# Single-residue changes to a minibinder against Agathobacter amidophosphoribosyltransferase

The target was amidophosphoribosyltransferase from Agathobacter.

Target sequence: MNDLIQFGADILYPRRCFLCDDILEPWEKELHPACKMRLQPVGSACAACGRPVSHGQELCPSCRRRKPPYEQGKAIYLYQDEIKETMYRFKYANKREYARAFAAEAVRRYGDWIDKNAIDCIIPVPMYRKKQKARGYNQAQVFAKALSRAFERKCNRRLPVLSKGILRIVDTPALKTLTKEERYNNLKNAFQIEINMVECGKIALVVDDIFTTGATADSLARALKQAGFDKIFFLSICIGKGA

Starting binder sequence: NMQAFYEDLLNEFQLGLFLRVLDQNIARGNVDVDDIMDDYDRQLAQELPAWEREFQQFERDFRRRQ

The predicted pose of the binder on its target:
Amino acid sequence: MNDLIQFGADILYPRRCFLCDDILEPWEKELHPACKMRLQPVGSACAACGRPVSHGQELCPSCRRRKPPYEQGKAIYLYQDEIKETMYRFKYANKREYARAFAAEAVRRYGDWIDKNAIDCIIPVPMYRKKQKARGYNQAQVFAKALSRAFERKCNRRLPVLSKGILRIVDTPALKTLTKEERYNNLKNAFQIEINMVECGKIALVVDDIFTTGATADSLARALKQAGFDKIFFLSICIGKGA
Amino acid sequence: NMQAFYEDLLNEFQLGLFLRVLDQNIARGNVDVDDIMDDYDRQLAQELPAWEREFQQFERDFRRRQ
């Protein structure tokens, strides 16, 4: 019944494929079949950060040298080719509806992993305060909310989304006017956690849209653990091959 | 807004490079802020051009498909 209503709405207001941005038929979900075939999920992955690794390798070179402060990271797709344009549209072209497709795939792949690790909340990576006020939404938060709903549907357990109490300090353009010492301090302390957010023993899943160097994940996870979180896990929509 | 996307990705690249340079210097026993920041600036100058070429390729591909 709701499917018939949605089908009629899709004829009047066609949805678009998140990979190619062309119109979907009413019976197509989020992707054309051919586009789904071109989409590259993460295959063999680093056991620590989730970056792609060569066959037979447990850890990527970076994690072999230094273990990240979070317990484990996962990603849905490789950040390459057409998906880069998808992520631009998700971020800047008002394509917030893509979050349902990303969340559905995340739960299909990682719902058992989320449940097994006793994750009890989702924390979206914050935007800089100025940008949040100017834009009025945060794509990581949009994804986090969609993920919470999709996880509840599959696993019958609510994961609250904790989006307040984290201040993101580093802004690259502002660093150009600073002294060496000021730049060092800002880069070293990228996030600040408000005391009233934290309860001892929390196990958090931090989510973001794009994982490239892993610096955001490392910095935020370190700040959260210092503030009293017990374990931090990380999930991104896309992940780069990395260094 | 392509400029905003560039800045978001650049921020992540710069922070990642900084953490790597910091780890390298600490491992060598160097905790001098000026030395660390000079090393960071040197490595940034070496790696940034290739990073920017990759972003420019993305930008060209994006505009071609519009």

All structures were computed, and every statement about binding is a prediction from a modeled interface, not a measurement.

## N1T

Changing the binder's N-terminal loop residue, N1T, was predicted to be neutral. Both asparagine and threonine only grazed target Y88 and Y92, so neither side chain seemed to contribute much. The starting design remained the incumbent.

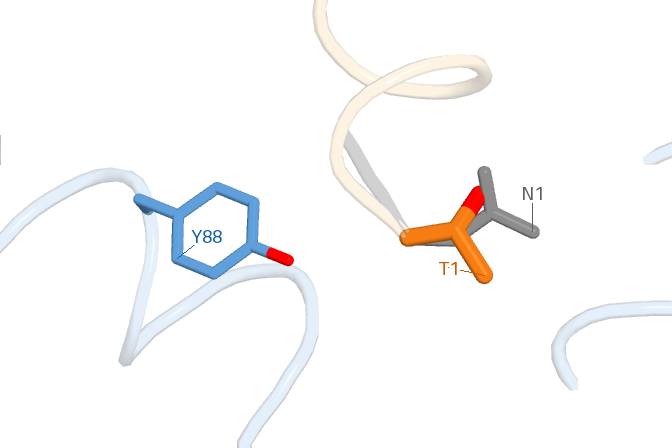
N1T beside target Y88, with the old side chain in gray, the new one in orange and target residues in blue. These views use one predicted model apiece and draw its polar contacts as dashes; the description keeps to bonds found in a majority of the models.

## F62W

The F62W mutant, altered in helix 2, was about as likely to bind as the incumbent, by the model. Tryptophan preserved the packing against target E85 and Y88 and reached R89, while binder F58 gained contact with Y88. The larger ring fitted without evident benefit and was not retained.

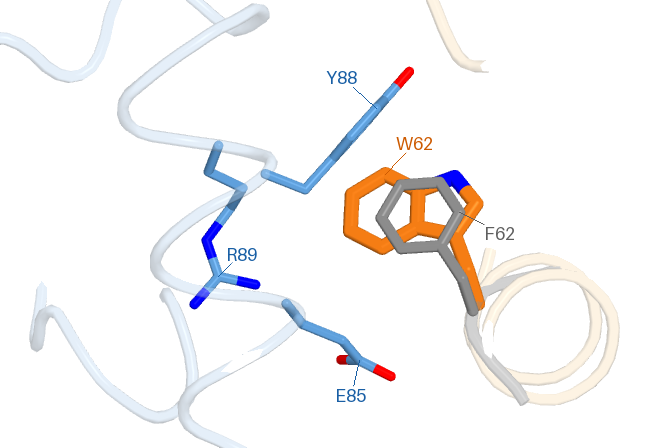
F62W with target E85, Y88 and R89.

## N11L

N11L, in helix 1, was predicted to be beneficial. Asparagine had hydrogen-bonded to target Y128 and T172, whereas leucine lay against target V170, D171 and T172. Binder Q14 lost its hydrogen bond to T172, but binder L10 and Y40 gained packing against target T172 and L187, respectively.

Nonpolar contact may have suited this stretch better than hydrogen bonds, which must compete with water. Leucine also favors a helix more than asparagine does. This mutant became the incumbent, and subsequent changes were made on it.

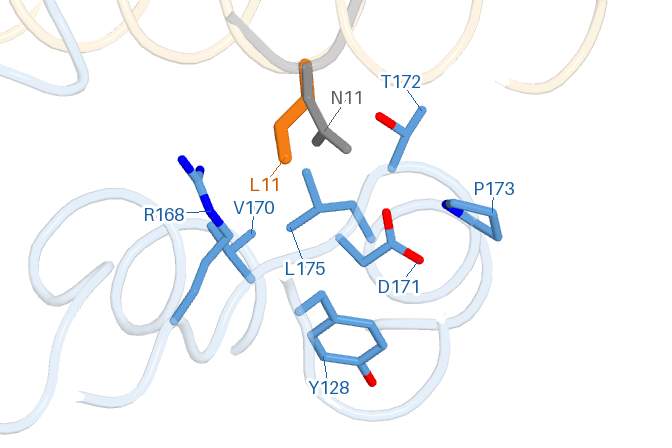
N11L with target Y128, R168, V170, D171, T172, P173 and L175.

## E12A

The model made the helix 1 mutant E12A far less likely to bind. Glutamate had hydrogen-bonded to the target T216 side chain and the backbone of A215 and T216, while its own backbone bonded to T213. With alanine, the binder could not be placed reliably, so its contacts were uncertain. The carboxylate probably served as an anchor at the start of a target helix, where exposed backbone amides welcome a negative charge. E12 was kept.

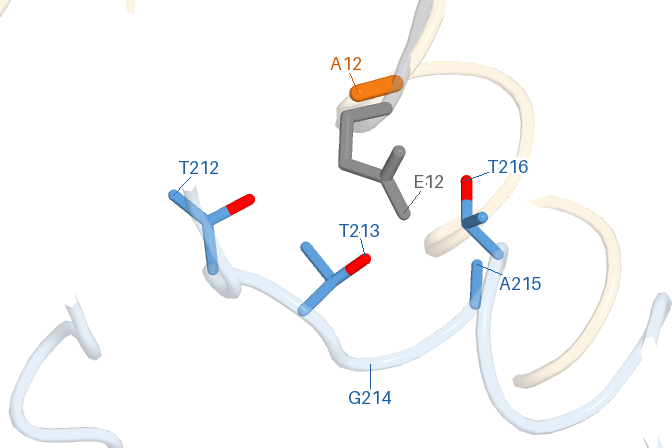
E12A, overlaid on the earlier design's pose, with target T212, T213, G214, A215 and T216.

## F18D

F18D, also in helix 1, was predicted to be strongly deleterious. The phenyl ring had rested against target Y184, L187 and K188, but aspartate reached only L187. Binder F5, L10 and L11 also lost contacts, and a new salt bridge from binder E12 to target R168 did not compensate. A short, charged side chain was presumably a poor cover for this largely nonpolar patch, and the change was dropped.

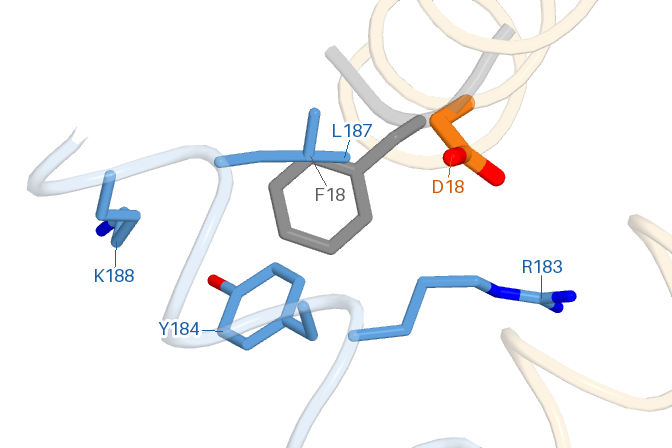
F18D with target R183, Y184, L187 and K188.

## M37Y

With M37Y in helix 2, the binder was much less likely to bind, by the model. Tyrosine retained methionine's packing against target K180, R183 and Y184 and even added a hydrogen bond to the Y184 backbone, so local contacts did not explain the result. Binder F5, L10 and L11 lost contacts farther away, which suggested that the rigid ring shifted the binder where flexible methionine had adapted. The incumbent stood.

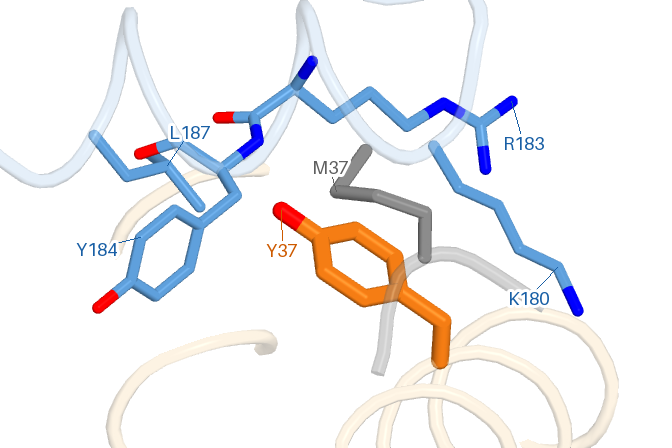
M37Y with target K180, R183, Y184 and L187.

## M2Q

The M2Q change, at the start of helix 1, was predicted to be deleterious. Methionine had packed against target Y88 and bonded to it through its backbone, whereas glutamine held no lasting contact. Binder A4 and L11 also lost packing, although binder E7 gained a salt bridge to target K131. The polar amide was probably a poorer partner for the aromatic ring, and M2 was retained.

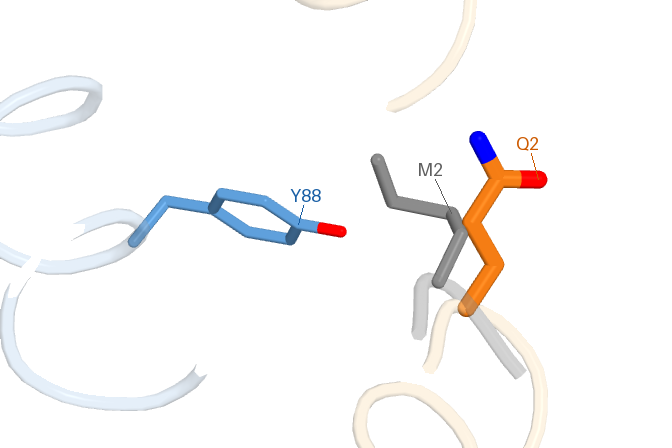
M2Q with target Y88.

## L9I

By the model, L9I in helix 1 left the binder less likely to bind. Leucine had only brushed target Y79 and I210. Isoleucine made no persistent contact, and binder F5 lost its packing against I210. Branching closer to the backbone may have disturbed the helix or the seating of F5, and the mutant was discarded.

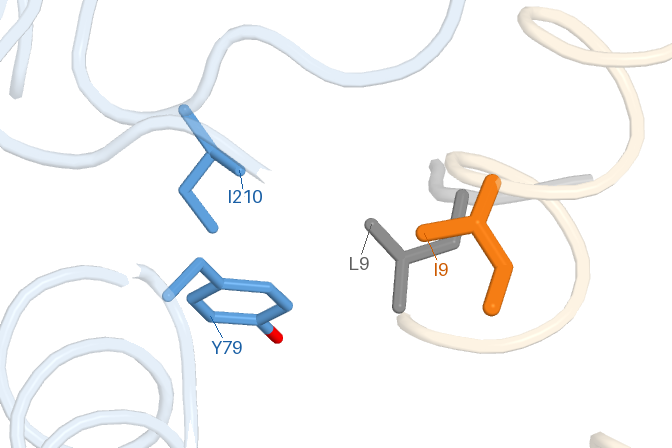
L9I with target Y79 and I210.

## A4L

A4L, near the start of helix 1, was predicted to be neutral. Like alanine, leucine lay against target Y92. Its backbone also hydrogen-bonded to that residue, and binder E7 gained contact with target P173. These additions brought no clear advantage, so the incumbent was unchanged.

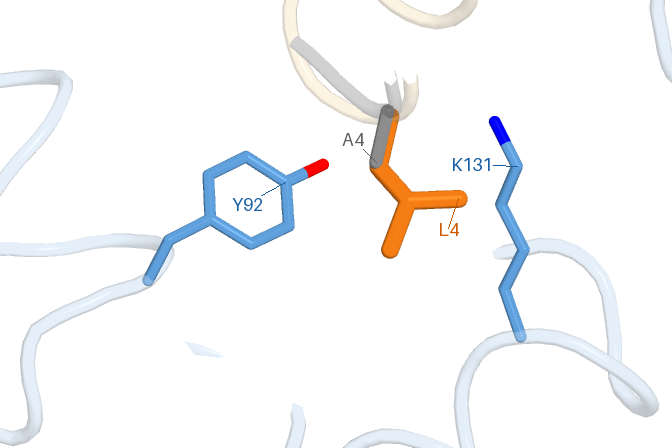
A4L with target Y92 and K131.

## L15S

The helix 1 change L15S was deleterious in the prediction. Leucine had packed against target L187, while serine merely skimmed target Y128. Binder L11, E12 and L19 found new contacts, but binder F5 and L10 lost existing ones. The small polar side chain probably left a gap in the hydrophobic face, and L15 was kept.

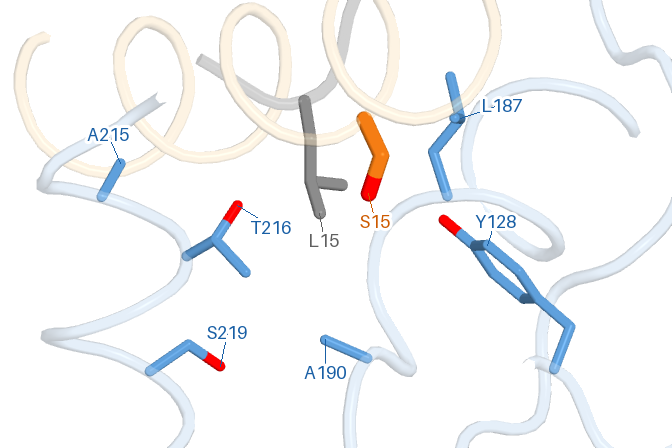
L15S with target Y128, L187, A190, A215, T216 and S219.

## D41A

D41A, in helix 2, made the binder far less likely to bind, by the model. Aspartate had formed a salt bridge with target R183, and alanine had no stable contact in its place. No other contacts changed, which pointed to this charge pair as an important restraint on the helix. The change was not adopted.

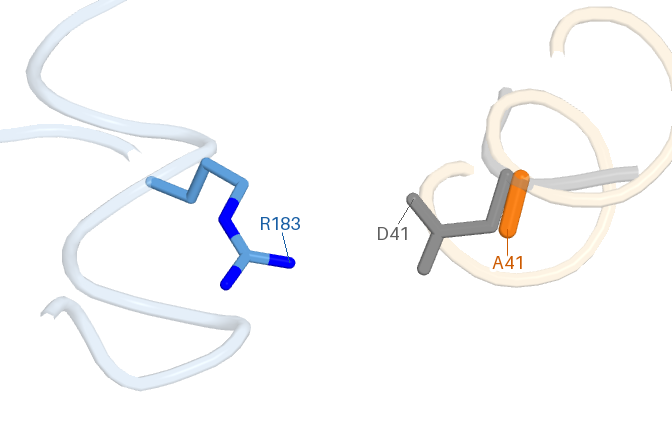
D41A with target R183.

## I36M

The predicted effect of I36M, in helix 2, was neutral. Isoleucine had packed against target Y184, but methionine made only marginal contact, and binder L22 lost its packing against the same ring. These contacts appeared to be secondary, perhaps because binder F18 and M37 still covered Y184. The incumbent remained in place.

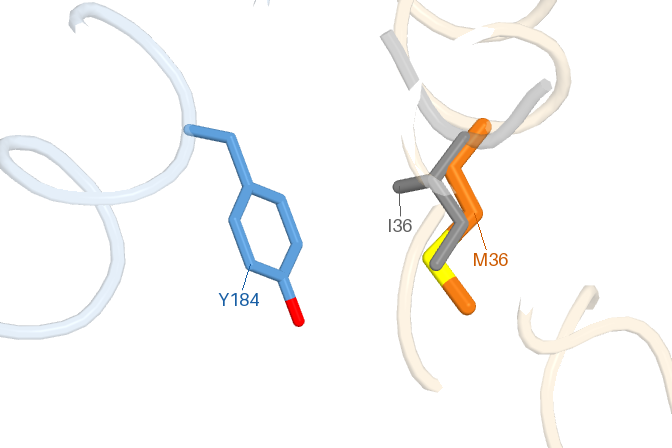
I36M with target Y184.

## G16Y

Introducing G16Y into helix 1 was predicted to be deleterious. Glycine had sat lightly against target T213 and A215, and tyrosine packed against T213 and A243. However, binder E12 exchanged its backbone hydrogen bond to T213 for a packing contact, and binder F5 lost contact with target I210. The bulky ring may have wedged the helix away from the loop that anchored it. G16 was retained.

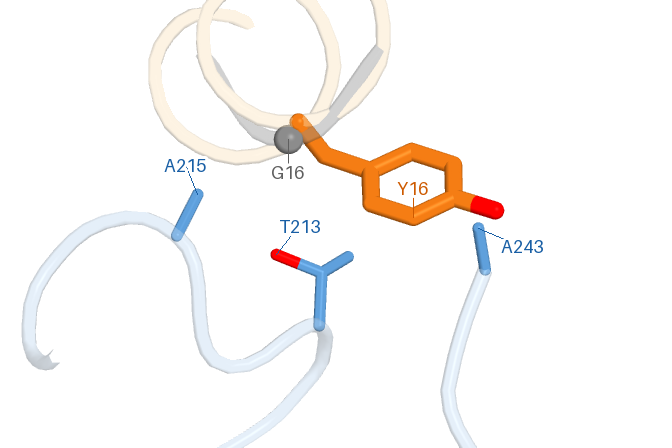
G16Y with target T213, A215 and A243.

## E7R

Reversing a charge in helix 1 with E7R was predicted to be highly deleterious. The glutamate's backbone had hydrogen-bonded to target T172. Arginine kept no regular contact, and binder L10 and L11 both lost their packing against T172. Repulsion from nearby target K131 plausibly displaced this segment, and the mutant was set aside.

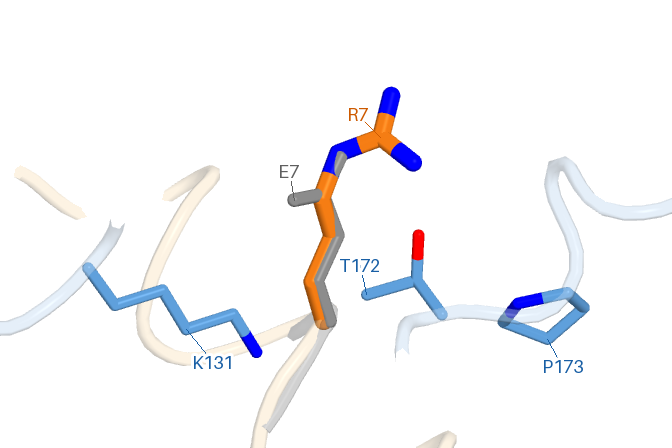
E7R with target K131, T172 and P173.

## A4G

The A4G mutant, altered in helix 1, was more likely to bind, by the model. Glycine gave up alanine's packing against target Y92 and formed a backbone hydrogen bond to it, while binder F5 lost its own backbone bond to Y92. Binder E7 gained a salt bridge to target K131 and contact with P173, and binder L11 lost packing against target T172.

The neutral A4L mutant had also shown the new Y92 bond and the P173 contact, so these alone did not explain the gain. Removing the side chain may have let the helix settle with E7 closer to K131, but the cause remained uncertain. This mutant became the incumbent.

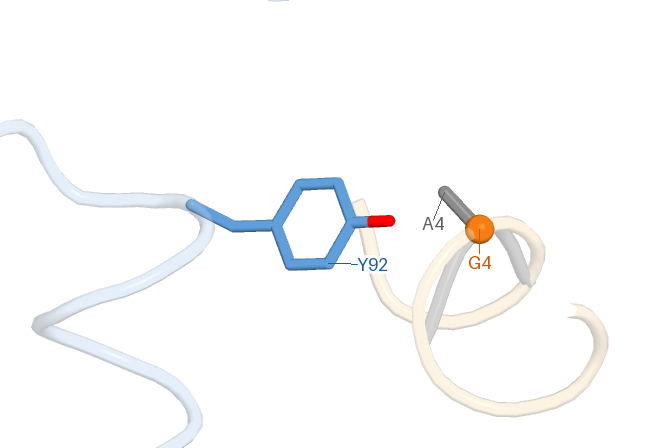
A4G with target Y92.

## Final design

The best design carried N11L and A4G. It was far more likely to bind than the starting design, by the model, and its interface was predicted with confidence.

Final binder sequence: NMQGFYEDLLLEFQLGLFLRVLDQNIARGNVDVDDIMDDYDRQLAQELPAWEREFQQFERDFRRRQ

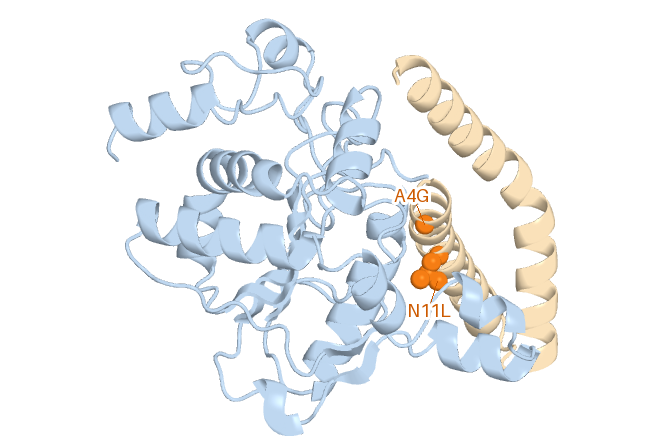
The final complex, with the target in pale blue, the binder in pale orange and side chains that differ from the start as orange spheres.

## What the predictions favored at this target

The predictions favored acidic side chains at three binder positions: E12 against the target's T213–T216 segment, D41 opposite target R183, and E7 near target K131. Binder D8 also paired with target K91, K131 and R135, although it was never varied.

Nonpolar packing carried much of the remaining interface. The model preferred an aromatic ring at binder position 18 and leucine at 15 over the target's Y184–K188 patch, flexible methionine at 37, leucine at 11 beside target V170 and D171, and methionine at 2 against target Y88. Binder F5, also untested, rested against target Y88, K91, Y92 and I210. Glycine was favored at binder positions 4 and 16, while positions 1, 36 and 62 tolerated the conservative changes tried.

The predictions argued against removing or reversing the acidic anchors, putting polar residues at binder positions 2, 15 or 18, placing isoleucine at 9, and adding bulky rings at 16 or 37, even where those rings made new contacts.